Q: The target is a bacterial phosphoribosyltransferase domain-containing protein, with this sequence: MGLLDLLFPKKCLECGQTGKYICGNCLKKVPPGGWINKETYSCFKYGGVIRKAIIALKYKYSAEIAGELAEICVKNLISNHFISGYRALVPIPLHWYRQNFRGFNQAEIIGEKIAKKMGWRFIPELLIKTKSTKSQVELKGPDRRKNLSGVFSLNPGILVSKYPSIILFDDVYTTGSTLSEAAKVLRRAGVKNVWGLTIAR

The starting minibinder is: QDDSGLSEEERKARRLARYERLIREQSAEYGAPEGLLATLLEDAEDFAFDFGNDTAAFKRMFKRGYENYVRAQ

Folding the sequences together gives this model.
Amino acid sequence: MGLLDLLFPKKCLECGQTGKYICGNCLKKVPPGGWINKETYSCFKYGGVIRKAIIALKYKYSAEIAGELAEICVKNLISNHFISGYRALVPIPLHWYRQNFRGFNQAEIIGEKIAKKMGWRFIPELLIKTKSTKSQVELKGPDRRKNLSGVFSLNPGILVSKYPSIILFDDVYTTGSTLSEAAKVLRRAGVKNVWGLTIAR
Amino acid sequence: QDDSGLSEEERKARRLARYERLIREQSAEYGAPEGLLATLLEDAEDFAFDFGNDTAAFKRMFKRGYENYVRAQ
């Protein structure tokens, strides 16, 4: 009985090879992400085994998949001389309904492991999604199409002035609206250097 | 069905509409509050992409998710 548990090893999410969820051969096939703009970096293109790992983690908690994703992102950051001097990583929060429904925030789980390996501070409570669709009246403007989703505020219990340089972390970059909205909140509060980091684009 | 006469955009739109309906049906079955329903509908495109034709897997995920939601209350 106990020995049979040792016979169910990790298998690559793309090719099925035993050993890891993200094997080296499948990872090599994923193109690098690179800088999206002056302030936002992505480790990989969204595809292949990276896509499968991100999707697998969306709906079922796995510390091991999160650990492998974090490890490969850290190797990518170091190899590409990602900006030295960043001291605090802040994951993009989920809306509280989504957090309660999923039971976890994948950006928080992966981000914590990245921050630990990079020697960065990790401040998961700094940003809060506080929007209620009922209580929010949005005036006309360029952000009207976003409705009330993606609105962030700062945790009043955290002195943001202690963190002159912040890395905002999310799992996937799509339109950049989420990172852009979070960055506006931080800059308005006086954070001088705000950067974006994602696993995939 | 393989809708051979449909473009990829048309297939995606049909799948999206299917998942919007599924989200509403599951939310009604469990009695999900309006705010949770609105949040899940925002994710409908992701669910359609991730689950595709496997609506049984979606329903299993929805059940687990609603149980998580209830426990968090």

A: Every structure and every effect on binding here is a computational prediction, not a measurement.

Q: What does D43A+D46F do to the binder?

A: Predicted binding is sharply reduced. In the binder's second helix, D43 forms a salt bridge with the target's R98, and D46 with its K58. The mutant has no reliable placement. Losing charge pairing is a likely cause, though the mutations cannot be separated.

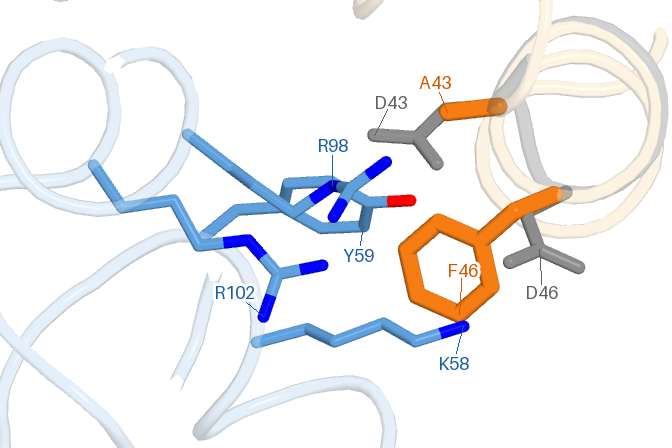
D43A+D46F is overlaid on the earlier pose near the target's K58, Y59, R98 and R102, with old side chains gray, new ones orange and target residues blue. The close-ups each come from a single predicted structure, whose polar contacts are dashed; the text follows the consensus of the predictions, so the two can differ.

Q: What about Y69K, in the third helix?

A: It is a far poorer predicted binder. Y69 rests against the target's Y97, N100 and F101, with a backbone hydrogen bond to N100. Lysine yields no dependable complex, perhaps because a flexible, charged chain suits this aromatic patch badly.

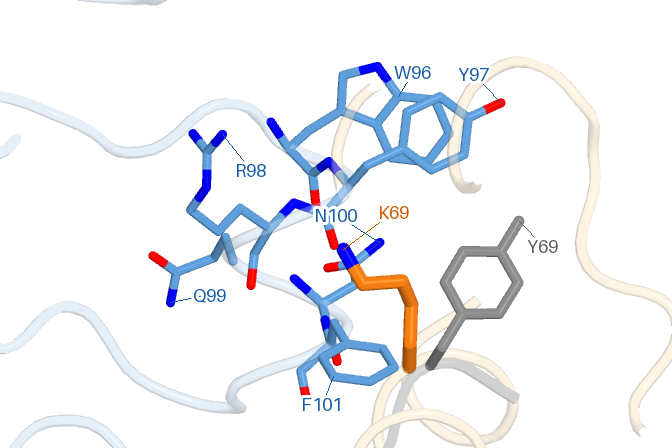
Y69K is overlaid on the earlier pose near the target's Y97, N100 and F101.

Q: And L40I+Y69F?

A: The modelled interaction gets stronger, making this the current lead. I40, in the second helix, touches the target's F101 as leucine did. F69 loses that contact but keeps the target's Y97 and N100, backbone bond included. Binder D43 gains a hydrogen bond to the target's Y59, while D50 loses its bonds to Y59 and K58. This mutant alone cannot show which mutation helps.

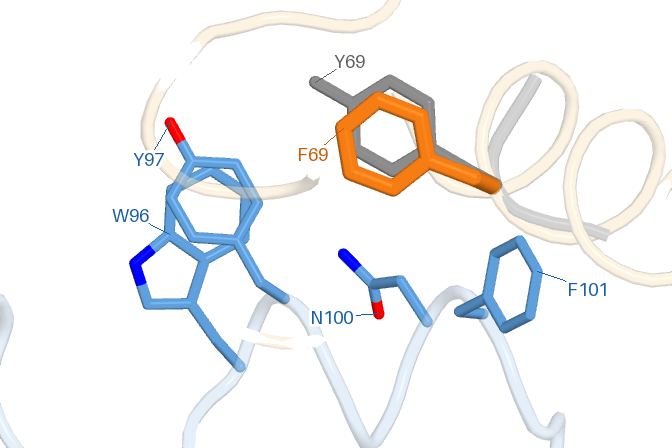
Y69F is shown with the target's W96, Y97, N100 and F101.

Q: How does I40V+F49L compare?

A: Computed binding goes down. V40 still reaches the target's F101. F49, in the second helix, lies against the target's R51, K52 and I55, whereas L49 makes only a backbone hydrogen bond to R51, and the binder shifts. Either smaller side chain could be responsible.

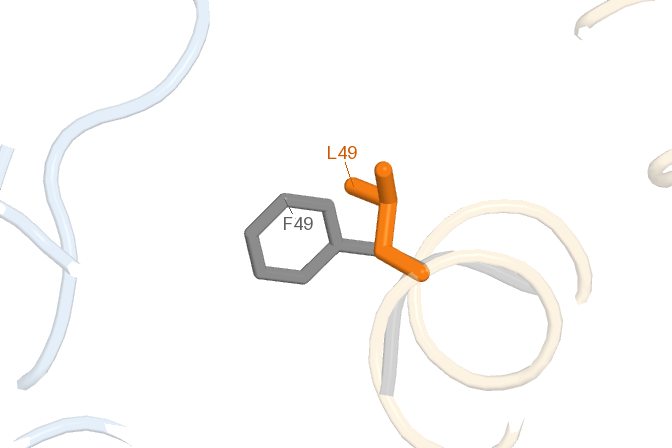
F49L is shown with the old binder overlaid on the new pose.

Q: What happens with F69L?

A: The modelled interaction gets much weaker. Leucine touches the target's N100 and F101 but loses Y97 and the backbone bond to N100. The binder moves, and its T39 leaves the target's R98. Together with the lysine result, this suggests position 69 needs an aromatic ring.

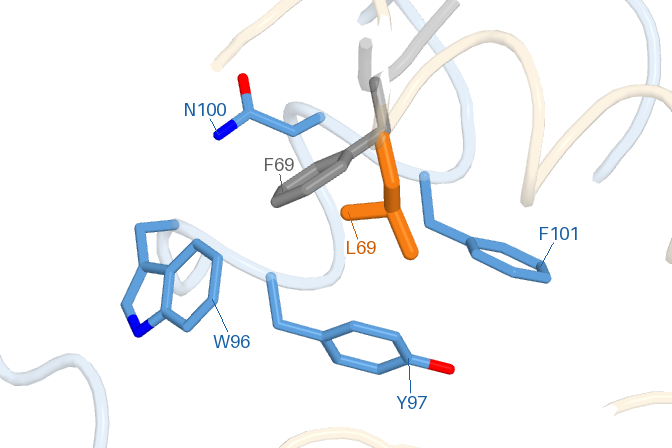
F69L is shown with the target's W96, Y97, N100 and F101.

Q: And E42G+D50A, both in the second helix?

A: Computed binding goes down steeply. Glycine gives up the salt bridge from E42 to the target's R98 and may loosen the helix. Position 50 trades the target's I55 for Y59 and a backbone hydrogen bond to K60. The salt bridges from binder D43 and D46 to the target's R102 and K58 also disappear. Neither mutation can be blamed individually.

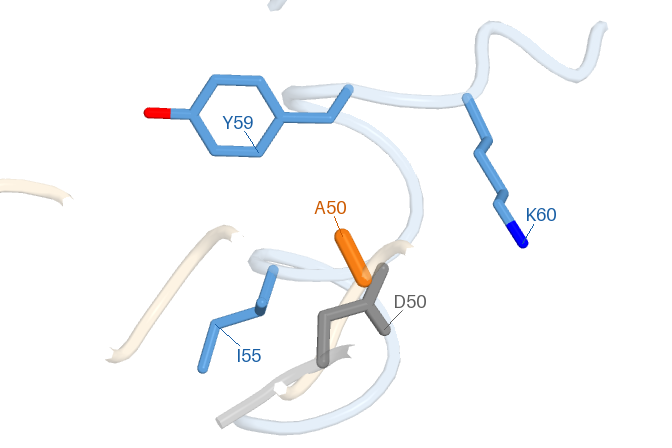
D50A is shown with the target's I55, Y59 and K60.

Q: What does A72L do, near the binder's C-terminus?

A: Predicted binding is essentially unchanged, so alanine stays. Both residues touch the target's N100, so the added bulk finds no new partner. Binder N68 also loses its hydrogen bond to the backbone of the target's F101.

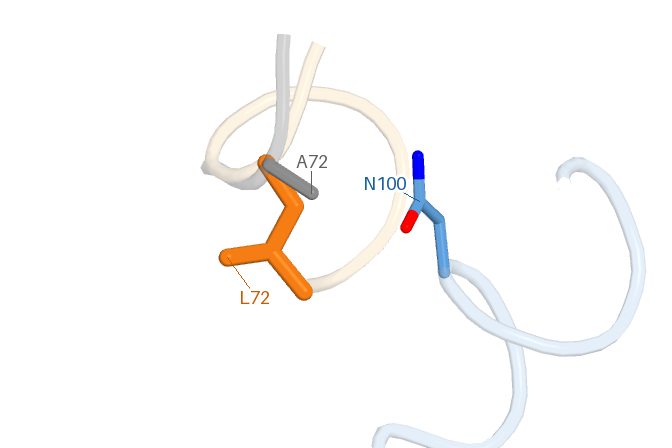
A72L is shown with the target's N100.

Q: What about I40L, restoring the original residue?

A: It is a better predicted binder and becomes the current lead. Both side chains meet the target's F101, so the contacts don't explain the gain, although leucine generally suits helices better. Y69F is now the only difference from the start, which credits it with the earlier improvement.

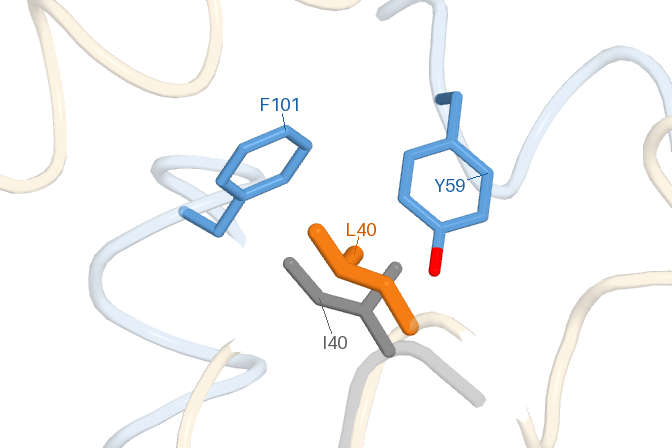
I40L is shown with the target's Y59 and F101.

Q: And M61Y+G65L, in the third helix?

A: Predicted binding is greatly reduced, and no trustworthy complex emerges. In the current lead, M61 contacts the target's Y59 and F101, while G65 just grazes its N100 and F101. Both replacements are bulkier, so either could crowd the interface.

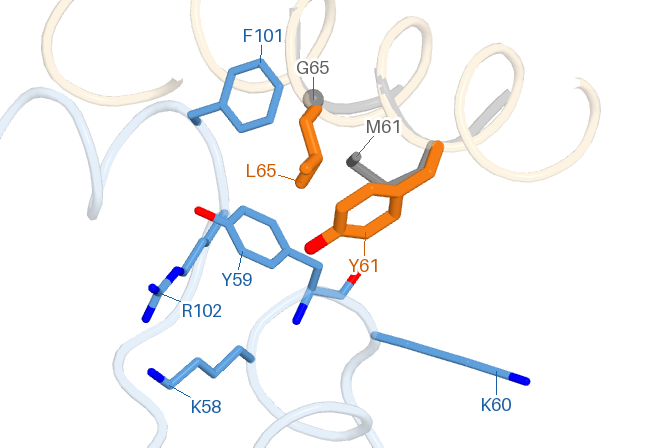
M61Y+G65L is overlaid on the earlier pose near the target's Y59, F101 and R102.

Q: How does F49L fare alone?

A: The modelled interaction gets weaker. Packing against the target's R51, K52 and I55 again gives way to a backbone bond to R51, and binder D43 loses the target's Y59 and R102. In this setting, leucine apparently cannot hold the helix in the same place.

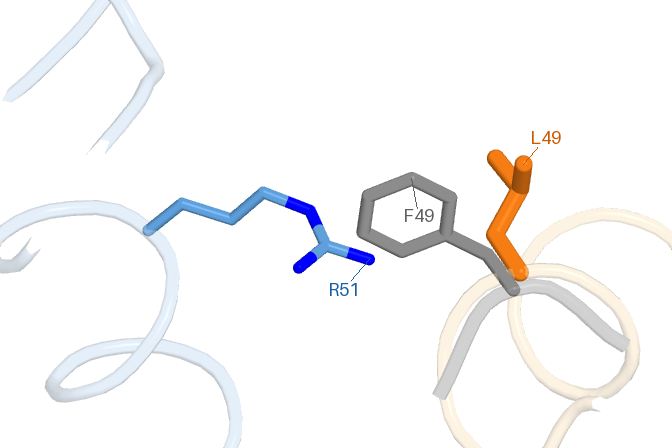
F49L is shown near the target's R51, with the old binder overlaid on the new pose.

Q: And G65A alone?

A: Computed binding goes down drastically, with no credible placement. Glycine only brushes the target's N100 and F101, but the helix probably passes too close there to fit even a methyl group.

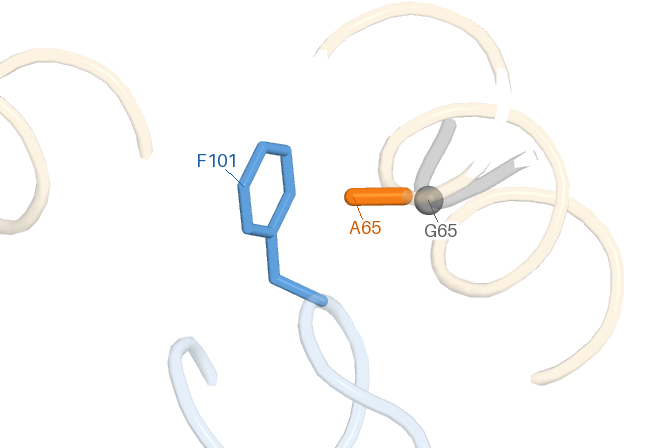
G65A is shown with the target's F101.

Q: What about L36N+L40Y?

A: It is a much poorer predicted binder, again without a reliable arrangement. In the second helix, L36 covers the target's Y97 and F101, and L40 also meets F101. Asparagine may be too polar for these rings, tyrosine too large, or both.

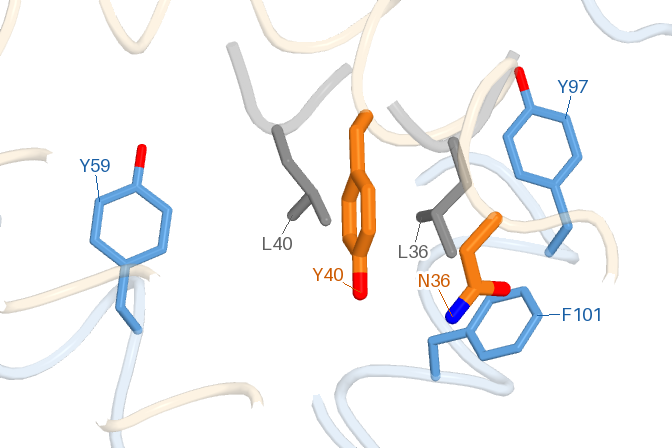
L36N+L40Y is shown with the target's Y59, Y97 and F101.

Q: What does F49L+V70L give?

A: Predicted binding is reduced. Position 70, in the third helix, has no lasting target contact with either residue. L49 merely skims the target's R51 and loses K52 and I55, so the drop probably reflects F49L, as seen alone.

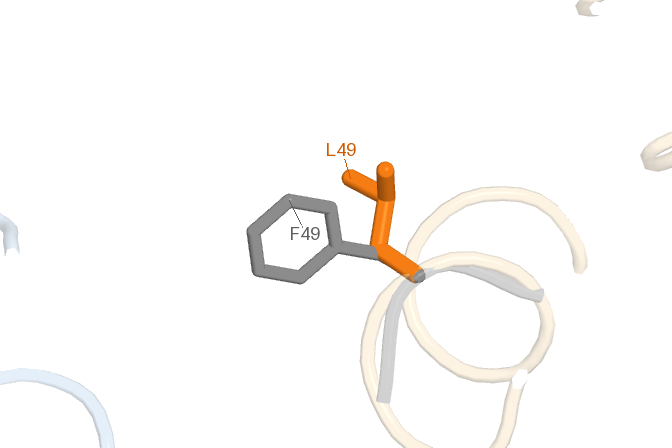
F49L is shown with the old binder overlaid on the new pose.

Q: And D50L?

A: Predicted binding is improved, and this becomes the current lead. Aspartate packs only against the target's I55, while leucine reaches I55, A56 and Y59. This largely nonpolar patch seems to prefer a hydrophobic side chain long enough to span it.

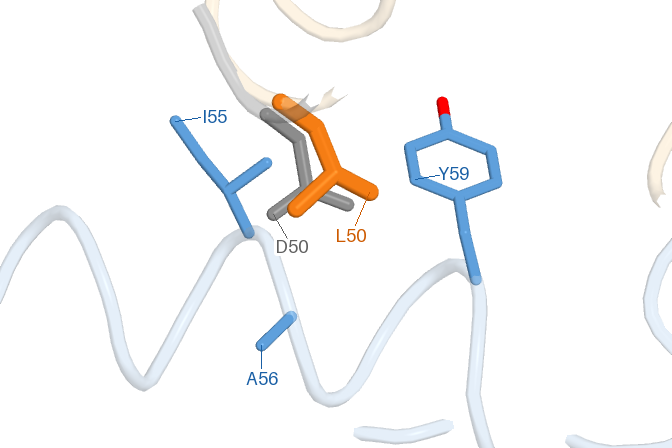
D50L is shown with the target's I55, A56 and Y59.

Q: How about F49E?

A: Computed binding holds about level, so phenylalanine stays. Glutamate keeps the target's R51 and I55, loses K52 and adds a salt bridge to R51, while binder L50 loses the target's Y59. Charge pairing may offset the lost packing.

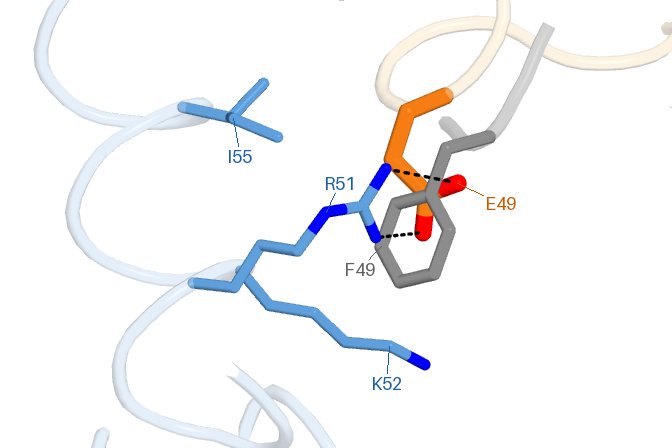
F49E is shown with the target's R51, K52 and I55.

Q: And T39F+F49L?

A: The modelled interaction is about as strong as before, and neither mutation is kept. In the second helix, F39 retains threonine's contacts with the target's Y97 and R98 and adds H95, but loses the backbone bond to R98. L49 now keeps the target's R51, K52 and I55, though binder L50 loses Y59. Either L50 or F39 may be making leucine tolerable at 49.

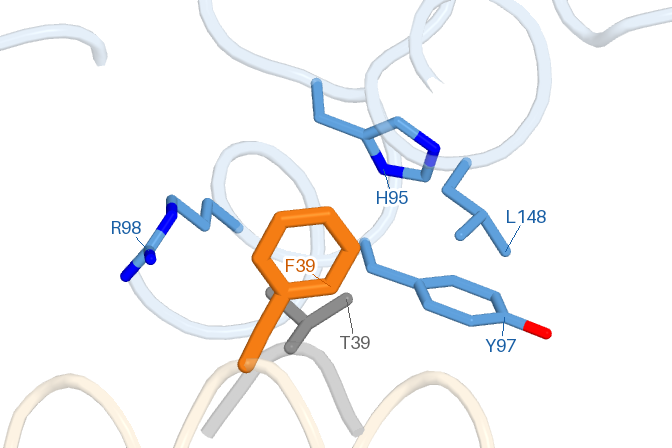
T39F is shown with the target's H95, Y97, R98 and L148.

Q: Which design comes out best overall?

A: The starting binder with D50L+Y69F, a far better predicted binder than the original: QDDSGLSEEERKARRLARYERLIREQSAEYGAPEGLLATLLEDAEDFAFLFGNDTAAFKRMFKRGYENFVRAQ

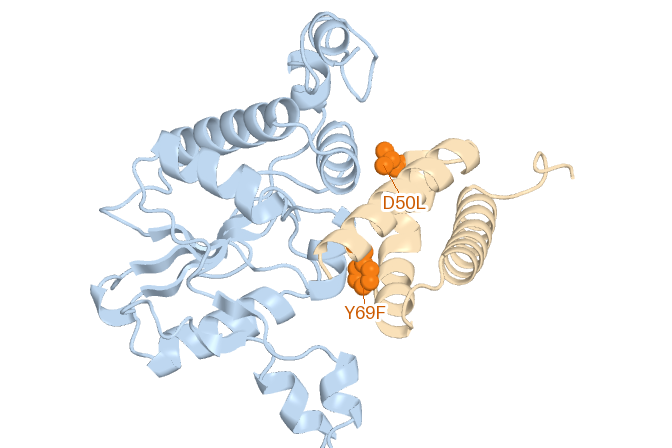
The final complex shows the target in pale blue and the binder in pale orange, with the D50L and Y69F side chains as orange spheres.

Q: What does this target want from a binder?

A: The predictions favor hydrophobic cover for two patches. Around the target's Y97, N100 and F101, binder L36, L40, M61, F62 and F69 supply it. Phenylalanine does best among the residues tried at 69, leucine at 40, and glycine appears necessary at 65. Around the target's I55, A56 and Y59, leucine is preferred at binder position 50, alongside F47. Position 49 accepts phenylalanine or, next to L50, glutamate, while leucine there depends on context.

The favored designs also keep acidic side chains facing the target's basic ones: binder E42 with R98, D43 with R98 and R102, and D46 with K58. These are only tested in paired mutations, so their individual worth is uncertain.

The predictions argue against stripping those acids, putting lysine or leucine at 69, enlarging 65, or combining a polar residue at 36 with a bulky one at 40. Extra bulk at 39 or 72 shows no predicted benefit in the mutants tried.